# Mutating a minibinder against a GWxTD domain-containing protein

The target is a GWxTD domain-containing protein from Chlorobiales.

Target sequence: MAIIDFQAERLANMRFLLKLRVQAGKENYETSKDFENAWIDIPFALYDITLAIRLMEYILQPEALNEMQSGSVEEQRRKFLEYWKKRDPTPETEYNELMAEYYRRVDYAFFNFYTARDFGWRTDRGKTYILYGEPSSITREFPINRPTQEIWTYNEIKKRFIFADRNNNGNYERIAEETLP

Starting binder sequence: MDIEKYKELLSAVTEKSKAYFNYRKEIREAGLQNSDDPKLIKKKKDLREAYIASLKELLDFLKENS

Structure prediction before any mutation:
């Protein structure tokens, strides 16, 4: 009961996630949030520092990940917060928009891109979502005599990713990354 | 991993999260967020505890299986 409240207090900087709901613009942000995980105040991985650090695998070099995972829980928390503070777009505030967005994407991947074998953050769609965020569009294609494909288009960076369900088991593996004209 | 257990844990978090935050939204929209009514306070506490318990179970599962 008090354990999660205690962890929230130990993650005192997490109060800026409440500021995320207020500061991000009421109309556009609230509308976007209502679709997916509007009921979660704090990304669930942030409730456990060990898990939160492990989930940085895609943005940390292996040596840096190992170093951040070393030491006591208190030392790990300090290194974790220091990492994100250095990359805080608004260093004068407690709110860290970059960290909040990263872990929102991680949560989304866990809920939406898991397979029978793998957690969502480990799958190709999960990894892509964590690294690149919400695509501009998603299209499914059913080519004759080929596996079902799912195409994620990112207009702002002029890229698309093509995933194929090669084994008809719901595991969409990334088979292409293409630059848009 | 045990996919059926994982699905159950995800569903529980979703259900408890909806219950807790919908109640908070309802109370806020009714202007009762600062009420001293013991029934409202207890309901909020009970919903929060259920939500937090569901999170702990999911987090433990993830740590054991990752």
């Amino acid at each position: 009961m008090a354990i999660i409240d205690f962890q929230a207090e130990r993650l005192a900087n997490m109060r800026f996630l409440l500021k995320l709901r207020v500061q991000a613009g009421k109309e556009n942000y609230e509308t976007s949030k209502d679709f997916e995980n509007a009921w979660i105040d704090i990304p669930f991985a942030l409730y456990d520092i060990t898990l939160a650090i492990r989930l940085m695998e895609y943005i940390l070099q292996p040596e840096a990940l190992n170093e951040m995972q070393s030491g006591s829980v208190e030392e790990q928390r300090r290194k974790f917060l220091e990492y994100w503070k250095k990359r805080d777009p608004t260093p004068e505030t407690e709110y860290n928009e970059l960290m909040a967005e990263y872990y929102r994407r991680v949560d989304y991947a866990f809920f939406n891109f898991y397979t029978a074998r793998d957690f969502g953050w480990r799958t190709d769609r999960g990894k892509t979502y964590i690294l690149y965020g919400e695509p501009s569009s998603i299209t499914r294609e059913f080519p004759i005599n080929r596996p079902t494909q799912e195409i994620w288009t990112y207009n702002e960076i002029k890229k698309r990713f093509i995933f194929a369900d090669r084994n008809n088991n719901g595991n969409y593996e990334r088979i292409a990354e293409e630059t848009l004209p | 991993m045990d996919i059926e257990k994982y699905k159950e844990l995800l569903s529980a978090v979703t259900e408890k999260s909806k219950a807790y935050f919908n109640y908070r939204k309802e109370i806020r929209e009714a202007g009762l967020q600062n009420s001293d009514d013991p029934k409202l306070i207890k309901k909020k506490k009970d919903l929060r505890e259920a939500y937090i318990a569901s999170l702990k179970e999911l987090l433990d599962f993830l740590k054991e299986n990752s």

All structures and outcomes here are computed predictions, untested by experiment.

## Round 1: p.Thr14Tyr and p.Phe21Asn

If the binder takes on p.Thr14Tyr and p.Phe21Asn, both in helix 1, its engagement with the target is predicted to be preserved. Position 14 only grazes target Phe111 with either side chain. Binder Asn21 gives up an aromatic contact with target Trp39, but in a shifted pose it meets target Ile40 and hydrogen-bonds to Asp41, which may compensate. The starting binder remains the template, the best design so far.

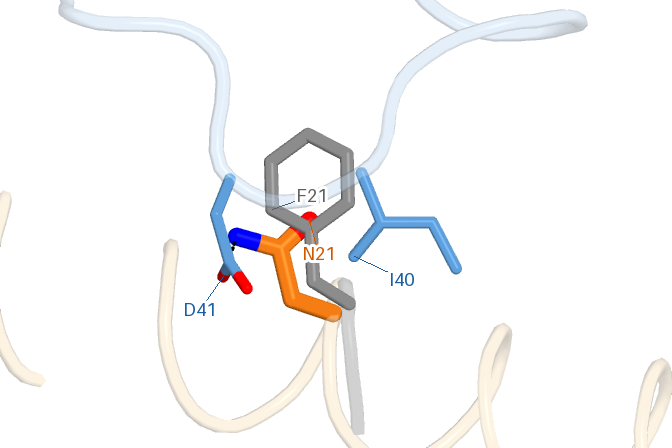
Binder p.Phe21Asn (old side chain gray, new orange) beside target Ile40 and Asp41 (blue), with the old binder laid onto the new pose. These views use one predicted model apiece and draw its polar contacts as dashes; the description keeps to bonds found in a majority of the models.

## Round 2: p.Ser17Val and p.Leu62Gln

Together, p.Ser17Val and p.Leu62Gln are expected to lower affinity for the target. In helix 2, binder Leu62 nestles among target Phe44, Leu51, Phe110 and Phe119, whereas glutamine only skims Phe119 and Arg122 in a different pose. A polar amide probably suits this hydrophobic patch poorly, although binder Val17, which gains contact with target Phe111, may share responsibility. Neither mutation is kept.

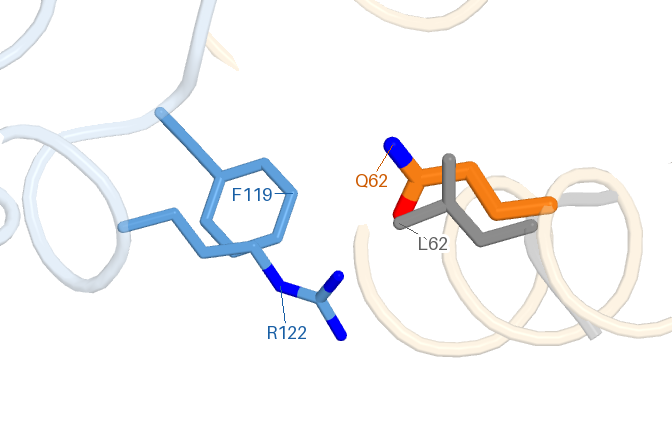
Binder p.Leu62Gln with target Phe119 and Arg122, the old binder overlaid on the new pose.

## Round 3: p.Ser17Arg and p.Leu59Ile

With the template as the baseline, combining p.Ser17Arg and p.Leu59Ile raises predicted affinity. In helix 1, binder Ser17 has no lasting partner, but the long, positive arginine forms salt bridges with target Asp41 and Asp107 and lies against Phe111. In helix 2, binder Ile59 keeps leucine's contact with target Phe44 and adds Asp48 and Leu51 as the pose shifts. Either change could account for the gain, and both enter the template.

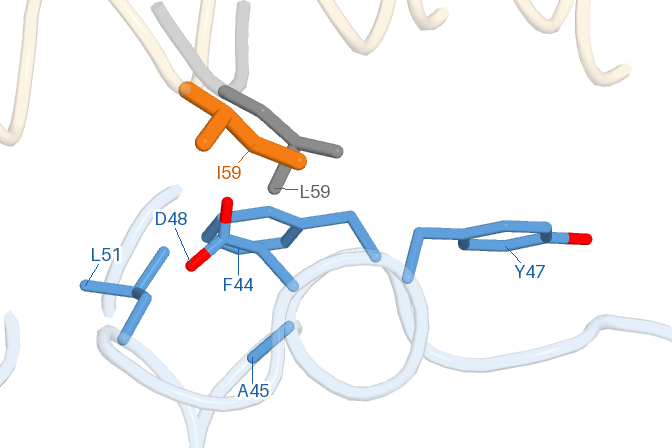
Binder p.Leu59Ile with target Phe44, Ala45, Tyr47, Asp48 and Leu51.

## Round 4: p.Phe21Ala and p.Leu58Ala

The modelled interaction of the p.Phe21Ala and p.Leu58Ala variant loses a great deal of strength against the template. Binder Phe21 covers target Ile40, Asp41 and Ile42 in the template, and binder Leu58 rests against target Phe44. The short alanines leave only a faint touch on Ile40. Lost hydrophobic surface is the likely cause, though each position's share is unknown. Both mutations are discarded.

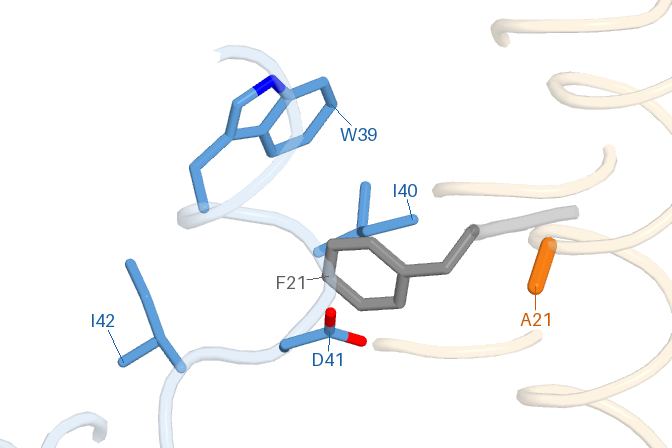
Binder p.Phe21Ala with target Trp39, Ile40, Asp41 and Ile42.

## Round 5: p.Leu62Ile

For the p.Leu62Ile variant, the predicted verdict is an improved binder. Isoleucine meets the same target rings as leucine, Phe44, Phe110 and Phe119, while binder Lys25 gains contact with target Trp39. Branching closer to the backbone may fit the aromatic cluster more snugly. Because the mutation comes alone, it earns the credit, and it joins the template.

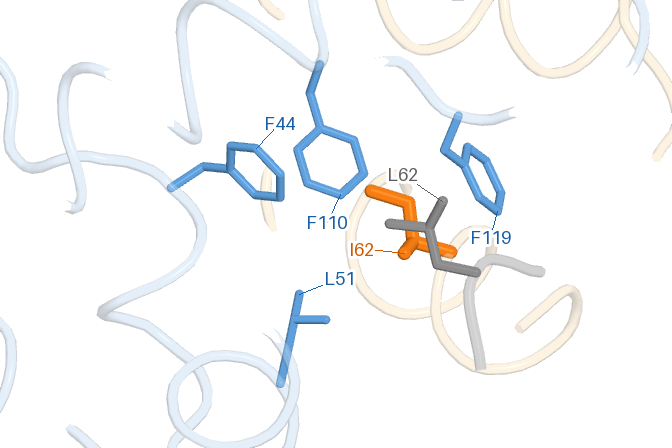
Binder p.Leu62Ile with target Phe44, Leu51, Phe110 and Phe119.

## Round 6: p.Lys25Met and p.Ile59Lys

If the binder takes on p.Lys25Met and p.Ile59Lys, its engagement is predicted to be impaired. Binder Lys59 forms a salt bridge with target Asp48 but abandons Phe44 and Leu51. The pose shifts, binder Ile62 also loses target Phe44, and binder position 25 moves from target Trp39 to Ile40. The new charge pair apparently cannot repay the lost nonpolar contact, and the template stands.

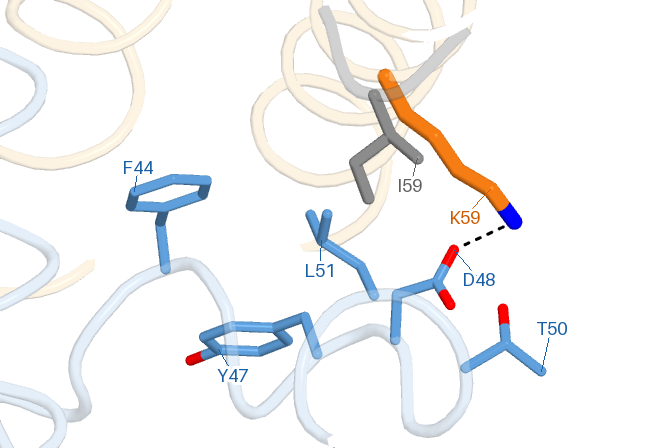
Binder p.Ile59Lys with target Phe44, Tyr47, Asp48, Thr50 and Leu51.

## Round 7: p.Tyr20Phe and p.Ile62Leu

The pair p.Tyr20Phe and p.Ile62Leu is expected to lower affinity. In helix 1, binder Phe20 finds a new partner in target Trp39, while binder Lys25 and Arg28 lose that ring. Binder Leu62 keeps isoleucine's partners, but it reverses the favorable step of round 5 and so plausibly contributes to the decline. Neither mutation is adopted.

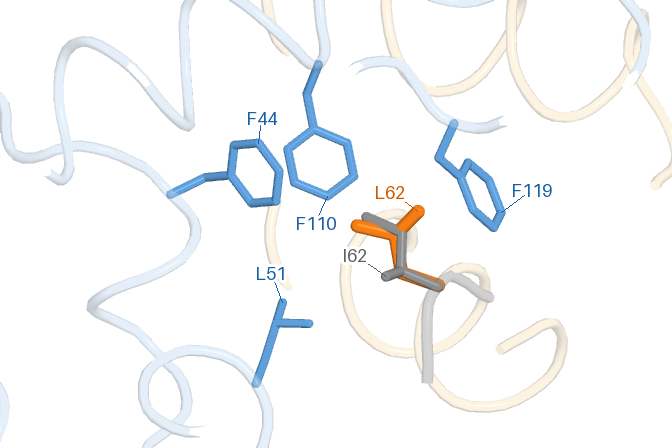
Binder p.Ile62Leu with target Phe44, Leu51, Phe110 and Phe119.

## Round 8: p.Arg48His and p.Ile52Leu

Relative to the template, p.Arg48His with p.Ile52Leu keeps predicted affinity near baseline. In binder helix 2, position 48 makes no consistent target contact before or after, and Leu52 leans on target Tyr47 as isoleucine does. Binder Lys25 and Arg28 release target Trp39 without evident cost. The template is unchanged.

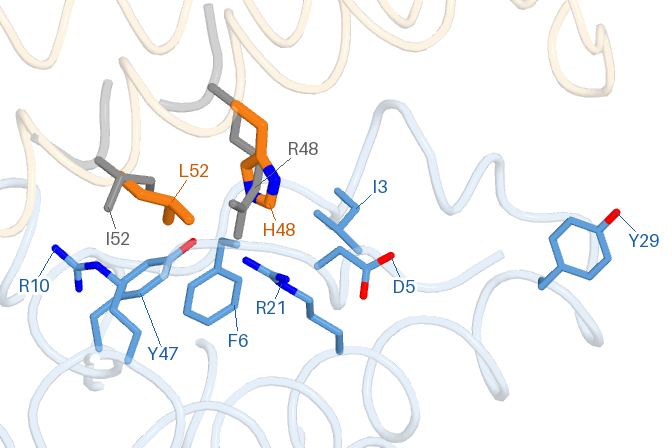
Binder p.Ile52Leu and p.Arg48His with target Ile3, Asp5, Phe6, Arg10, Arg21, Tyr29 and Tyr47.

## Round 9: p.Lys44Tyr

The computed interaction of the p.Lys44Tyr variant keeps roughly the strength of the template. Although the pose shifts, neither side chain at this helix 2 position settles against the target, so the added ring seems to have nothing to contribute. The binder retains Lys44.

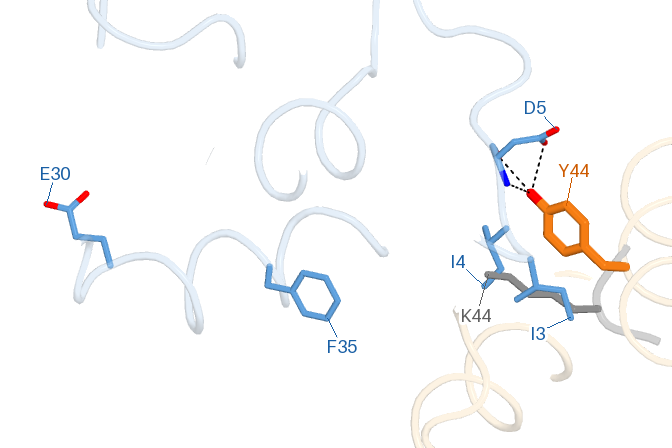
Binder p.Lys44Tyr with target Ile3, Ile4, Asp5, Glu30 and Phe35.

## Round 10: p.Arg17Ala and p.Lys63Glu

For the p.Arg17Ala and p.Lys63Glu variant, the predicted verdict is a severely impaired binder. Alanine removes the salt bridges to target Asp41 and Asp107. Near the end of helix 2, the charge reversal replaces a bridge to target Asp48 with one to Arg54, and the binder adopts a different pose. Both mutations strip positive charge from opposite the target's aspartates, which probably explains the loss. Both are rejected.

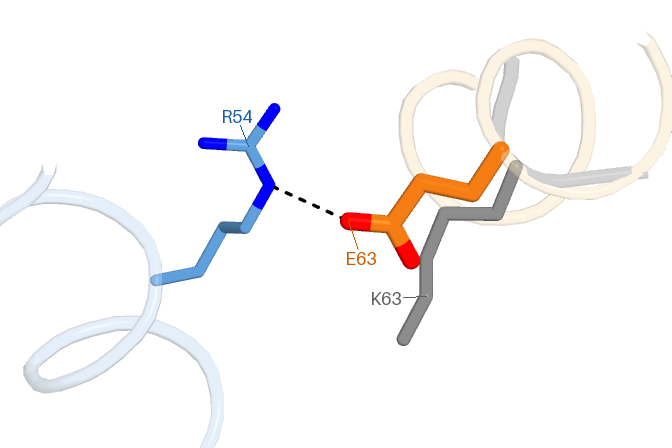
Binder p.Lys63Glu with target Arg54, the old binder overlaid on the new pose.

## Round 11: p.Arg48Lys

If the binder takes on p.Arg48Lys, its engagement is expected to be preserved. The exchange conserves the positive charge, and neither side chain has a regular partner on the target. The template keeps its arginine.

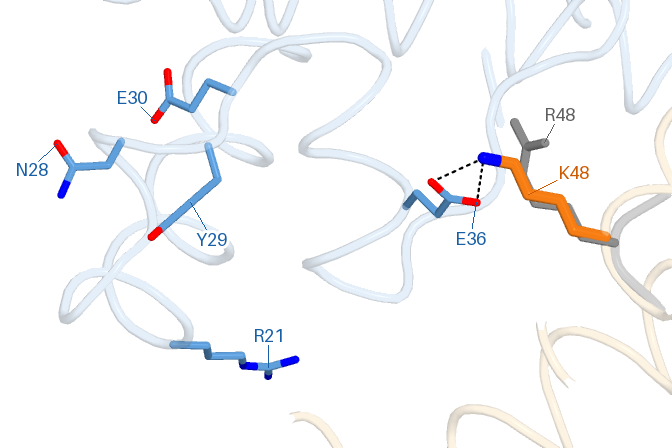
Binder p.Arg48Lys with target Arg21, Asn28, Tyr29, Glu30 and Glu36.

## Round 12: p.Ile52Ser

The mutation p.Ile52Ser is expected to leave affinity essentially intact. The small, polar serine loses isoleucine's contact with target Tyr47 and merely brushes Trp39, while binder Ile62 picks up target Leu51. Hydrophobic bulk at binder position 52 thus appears dispensable, but the mutation is not carried forward.

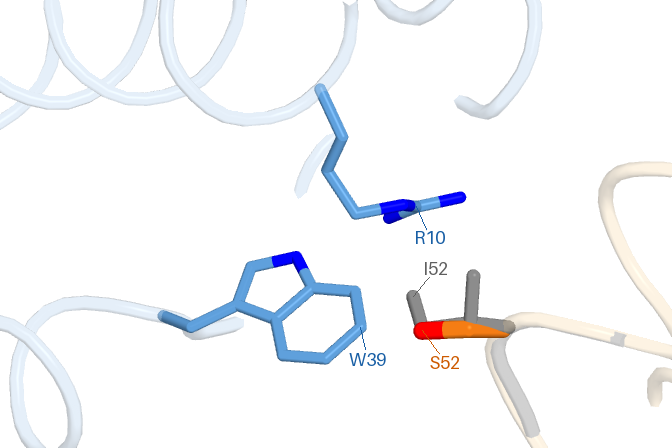
Binder p.Ile52Ser with target Arg10 and Trp39, the old binder overlaid on the new pose.

## Round 13: p.Lys44Tyr and p.Ile59Gln

With the template as the baseline, combining p.Lys44Tyr and p.Ile59Gln lowers predicted affinity. Binder Gln59 still meets target Phe44 and Leu51, and even hydrogen-bonds to the Phe44 backbone, but loses Asp48. In the shifted pose, binder Tyr44 reaches target Met14. Since p.Lys44Tyr alone is neutral, glutamine is the likelier cause, perhaps because its amide is costly to bury. The template stands.

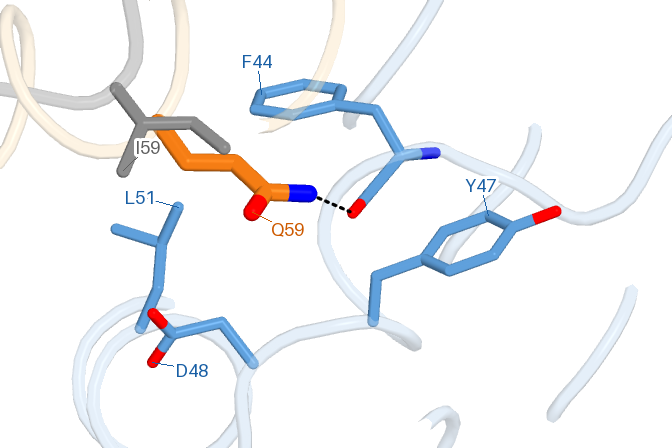
Binder p.Ile59Gln with target Phe44, Tyr47, Asp48 and Leu51.

## Round 14: p.Asn34Ser and p.Arg48Lys

The modelled interaction of the p.Asn34Ser and p.Arg48Lys variant is about as strong as the template's. Binder position 34 lies in the loop between the helices and, like position 48, has no stable hold on the target with either residue. Neither mutation is retained.

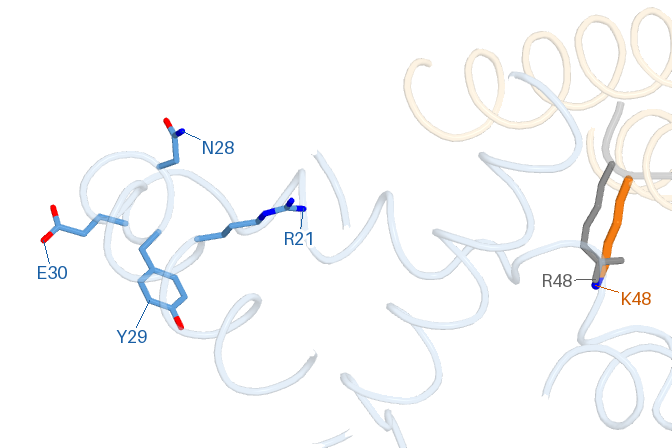
Binder p.Arg48Lys with target Arg21, Asn28, Tyr29 and Glu30.

## Round 15: p.Ile52Asn and p.Leu55Met

For the p.Ile52Asn and p.Leu55Met variant, the predicted verdict is an equivalent binder. Binder Asn52 lets go of target Tyr47, echoing the tolerance seen with serine. One turn along helix 2, the flexible, nonpolar Met55 keeps target Tyr47 and adds Phe44, with no net benefit for the pair. The template is unchanged.

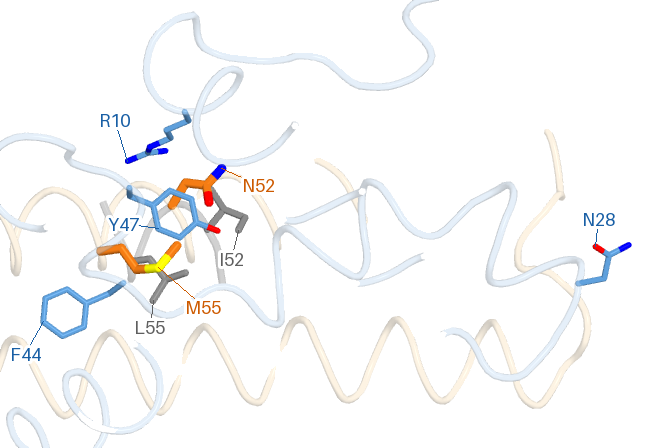
Binder p.Leu55Met and p.Ile52Asn with target Arg10, Asn28, Phe44 and Tyr47.

## Round 16: p.Tyr51Lys and p.Leu55Ile

If the binder takes on p.Tyr51Lys and p.Leu55Ile, its engagement is predicted to be enhanced. Binder Ile55 spans target Phe44 and Tyr47, where leucine meets only Tyr47, and binder position 51 trades a glancing contact with target Ile42 for one with Tyr47. Elsewhere, binder Arg17 gains a hydrogen bond to the backbone of target Ile42, and binder Ile59 reaches target Tyr47.

Methionine at binder position 55 also reaches target Phe44 without a gain, so better overall seating may matter more than that contact. The two mutations cannot be separated here, and both enter the template.

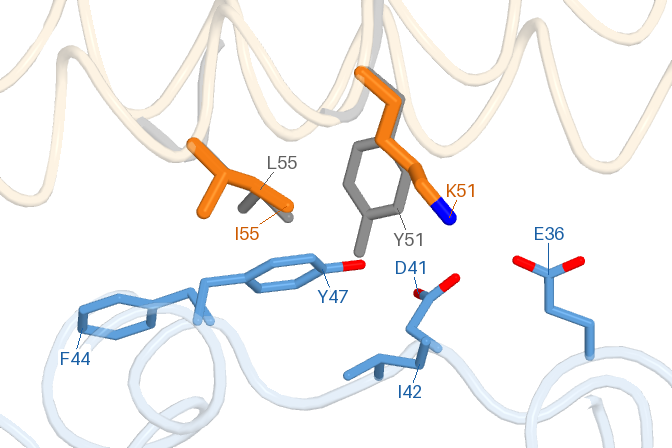
Binder p.Leu55Ile and p.Tyr51Lys with target Glu36, Asp41, Ile42, Phe44 and Tyr47.

## Round 17: p.Met1Thr and p.Ile62Trp

Together, p.Met1Thr and p.Ile62Trp are expected to lower affinity sharply. At the binder's N-terminus, threonine loses methionine's contacts with target Asp118 and Phe119. Binder Trp62 keeps target Phe110 and Phe119 but exchanges Phe44 for Leu51 and Arg54, while binder Lys63 loses its packing against target Asp48 and its hydrogen bond to Thr50. The bulky indole, the detached terminus or both could be responsible. Neither mutation is kept.

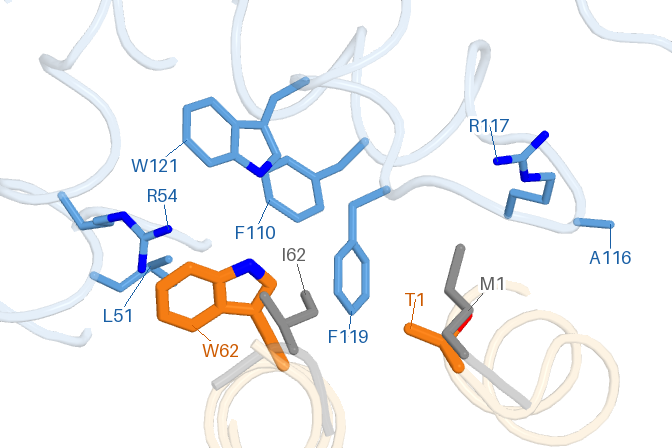
Binder p.Ile62Trp and p.Met1Thr with target Leu51, Arg54, Phe110, Ala116, Arg117, Phe119 and Trp121.

## Round 18: p.Arg28Lys and p.Ile62Tyr

Relative to the template, p.Arg28Lys with p.Ile62Tyr keeps predicted affinity near baseline. In a shifted pose, binder position 28 leaves target Trp39 and just reaches Lys33. Binder Tyr62 sits against target Leu51, Phe110 and Phe119 and hydrogen-bonds to Trp121, which may offset its loss of Phe44. Binder Lys63 again loses its packing against target Asp48, so these shared losses alone seem insufficient to explain round 17. The template stands.

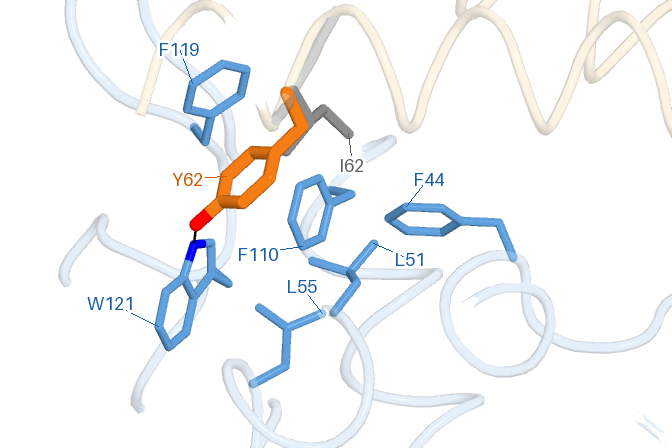
Binder p.Ile62Tyr with target Phe44, Leu51, Leu55, Phe110, Phe119 and Trp121.

## The design with p.Ser17Arg, p.Tyr51Lys, p.Leu55Ile, p.Leu59Ile and p.Leu62Ile

The best design overall is the template from round 16, which also carries the mutations of rounds 3 and 5. It is predicted to bind far better than the starting binder, and its interface is modelled with confidence.

Final binder sequence: MDIEKYKELLSAVTEKRKAYFNYRKEIREAGLQNSDDPKLIKKKKDLREAKIASIKELIDFIKENS

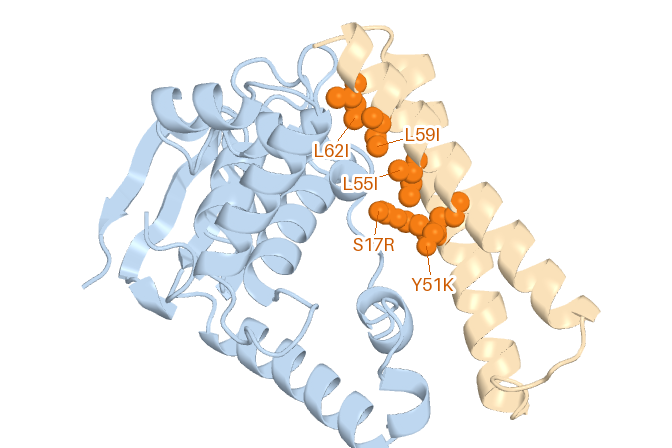
The whole final complex, with the target pale blue, the binder pale orange and the side chains that differ from the start as orange spheres.

## What this target wants from a binder

The predictions favor branched, nonpolar side chains along binder helix 2. Ile55, Leu58, Ile59 and Ile62 gather around target Phe44 and extend to target Tyr47, Leu51, Phe110, Phe111 and Phe119. The clearest preference is for isoleucine over leucine at position 62, where tyrosine also appears tolerable.

They also favor positive charge opposite the target's aspartates, with binder Arg17 facing target Asp41 and Asp107 and binder Lys63 facing target Asp48. Binder position 21 seems to need a side chain that reaches the target loop from Trp39 to Ile42, as phenylalanine does and asparagine can. Binder Met1, Ile3, Tyr6, Lys7 and Leu10 cover the target surface around Tyr114 and Phe119, although of these only Met1 is varied.

Binder positions 34, 44, 48 and 52 tolerate the substitutions tried. The predictions argue against lysine or glutamine at binder position 59 and, on the evidence of paired mutations only, against glutamine or tryptophan at 62, alanine at 17, 21 or 58, threonine at 1 and glutamate at 63.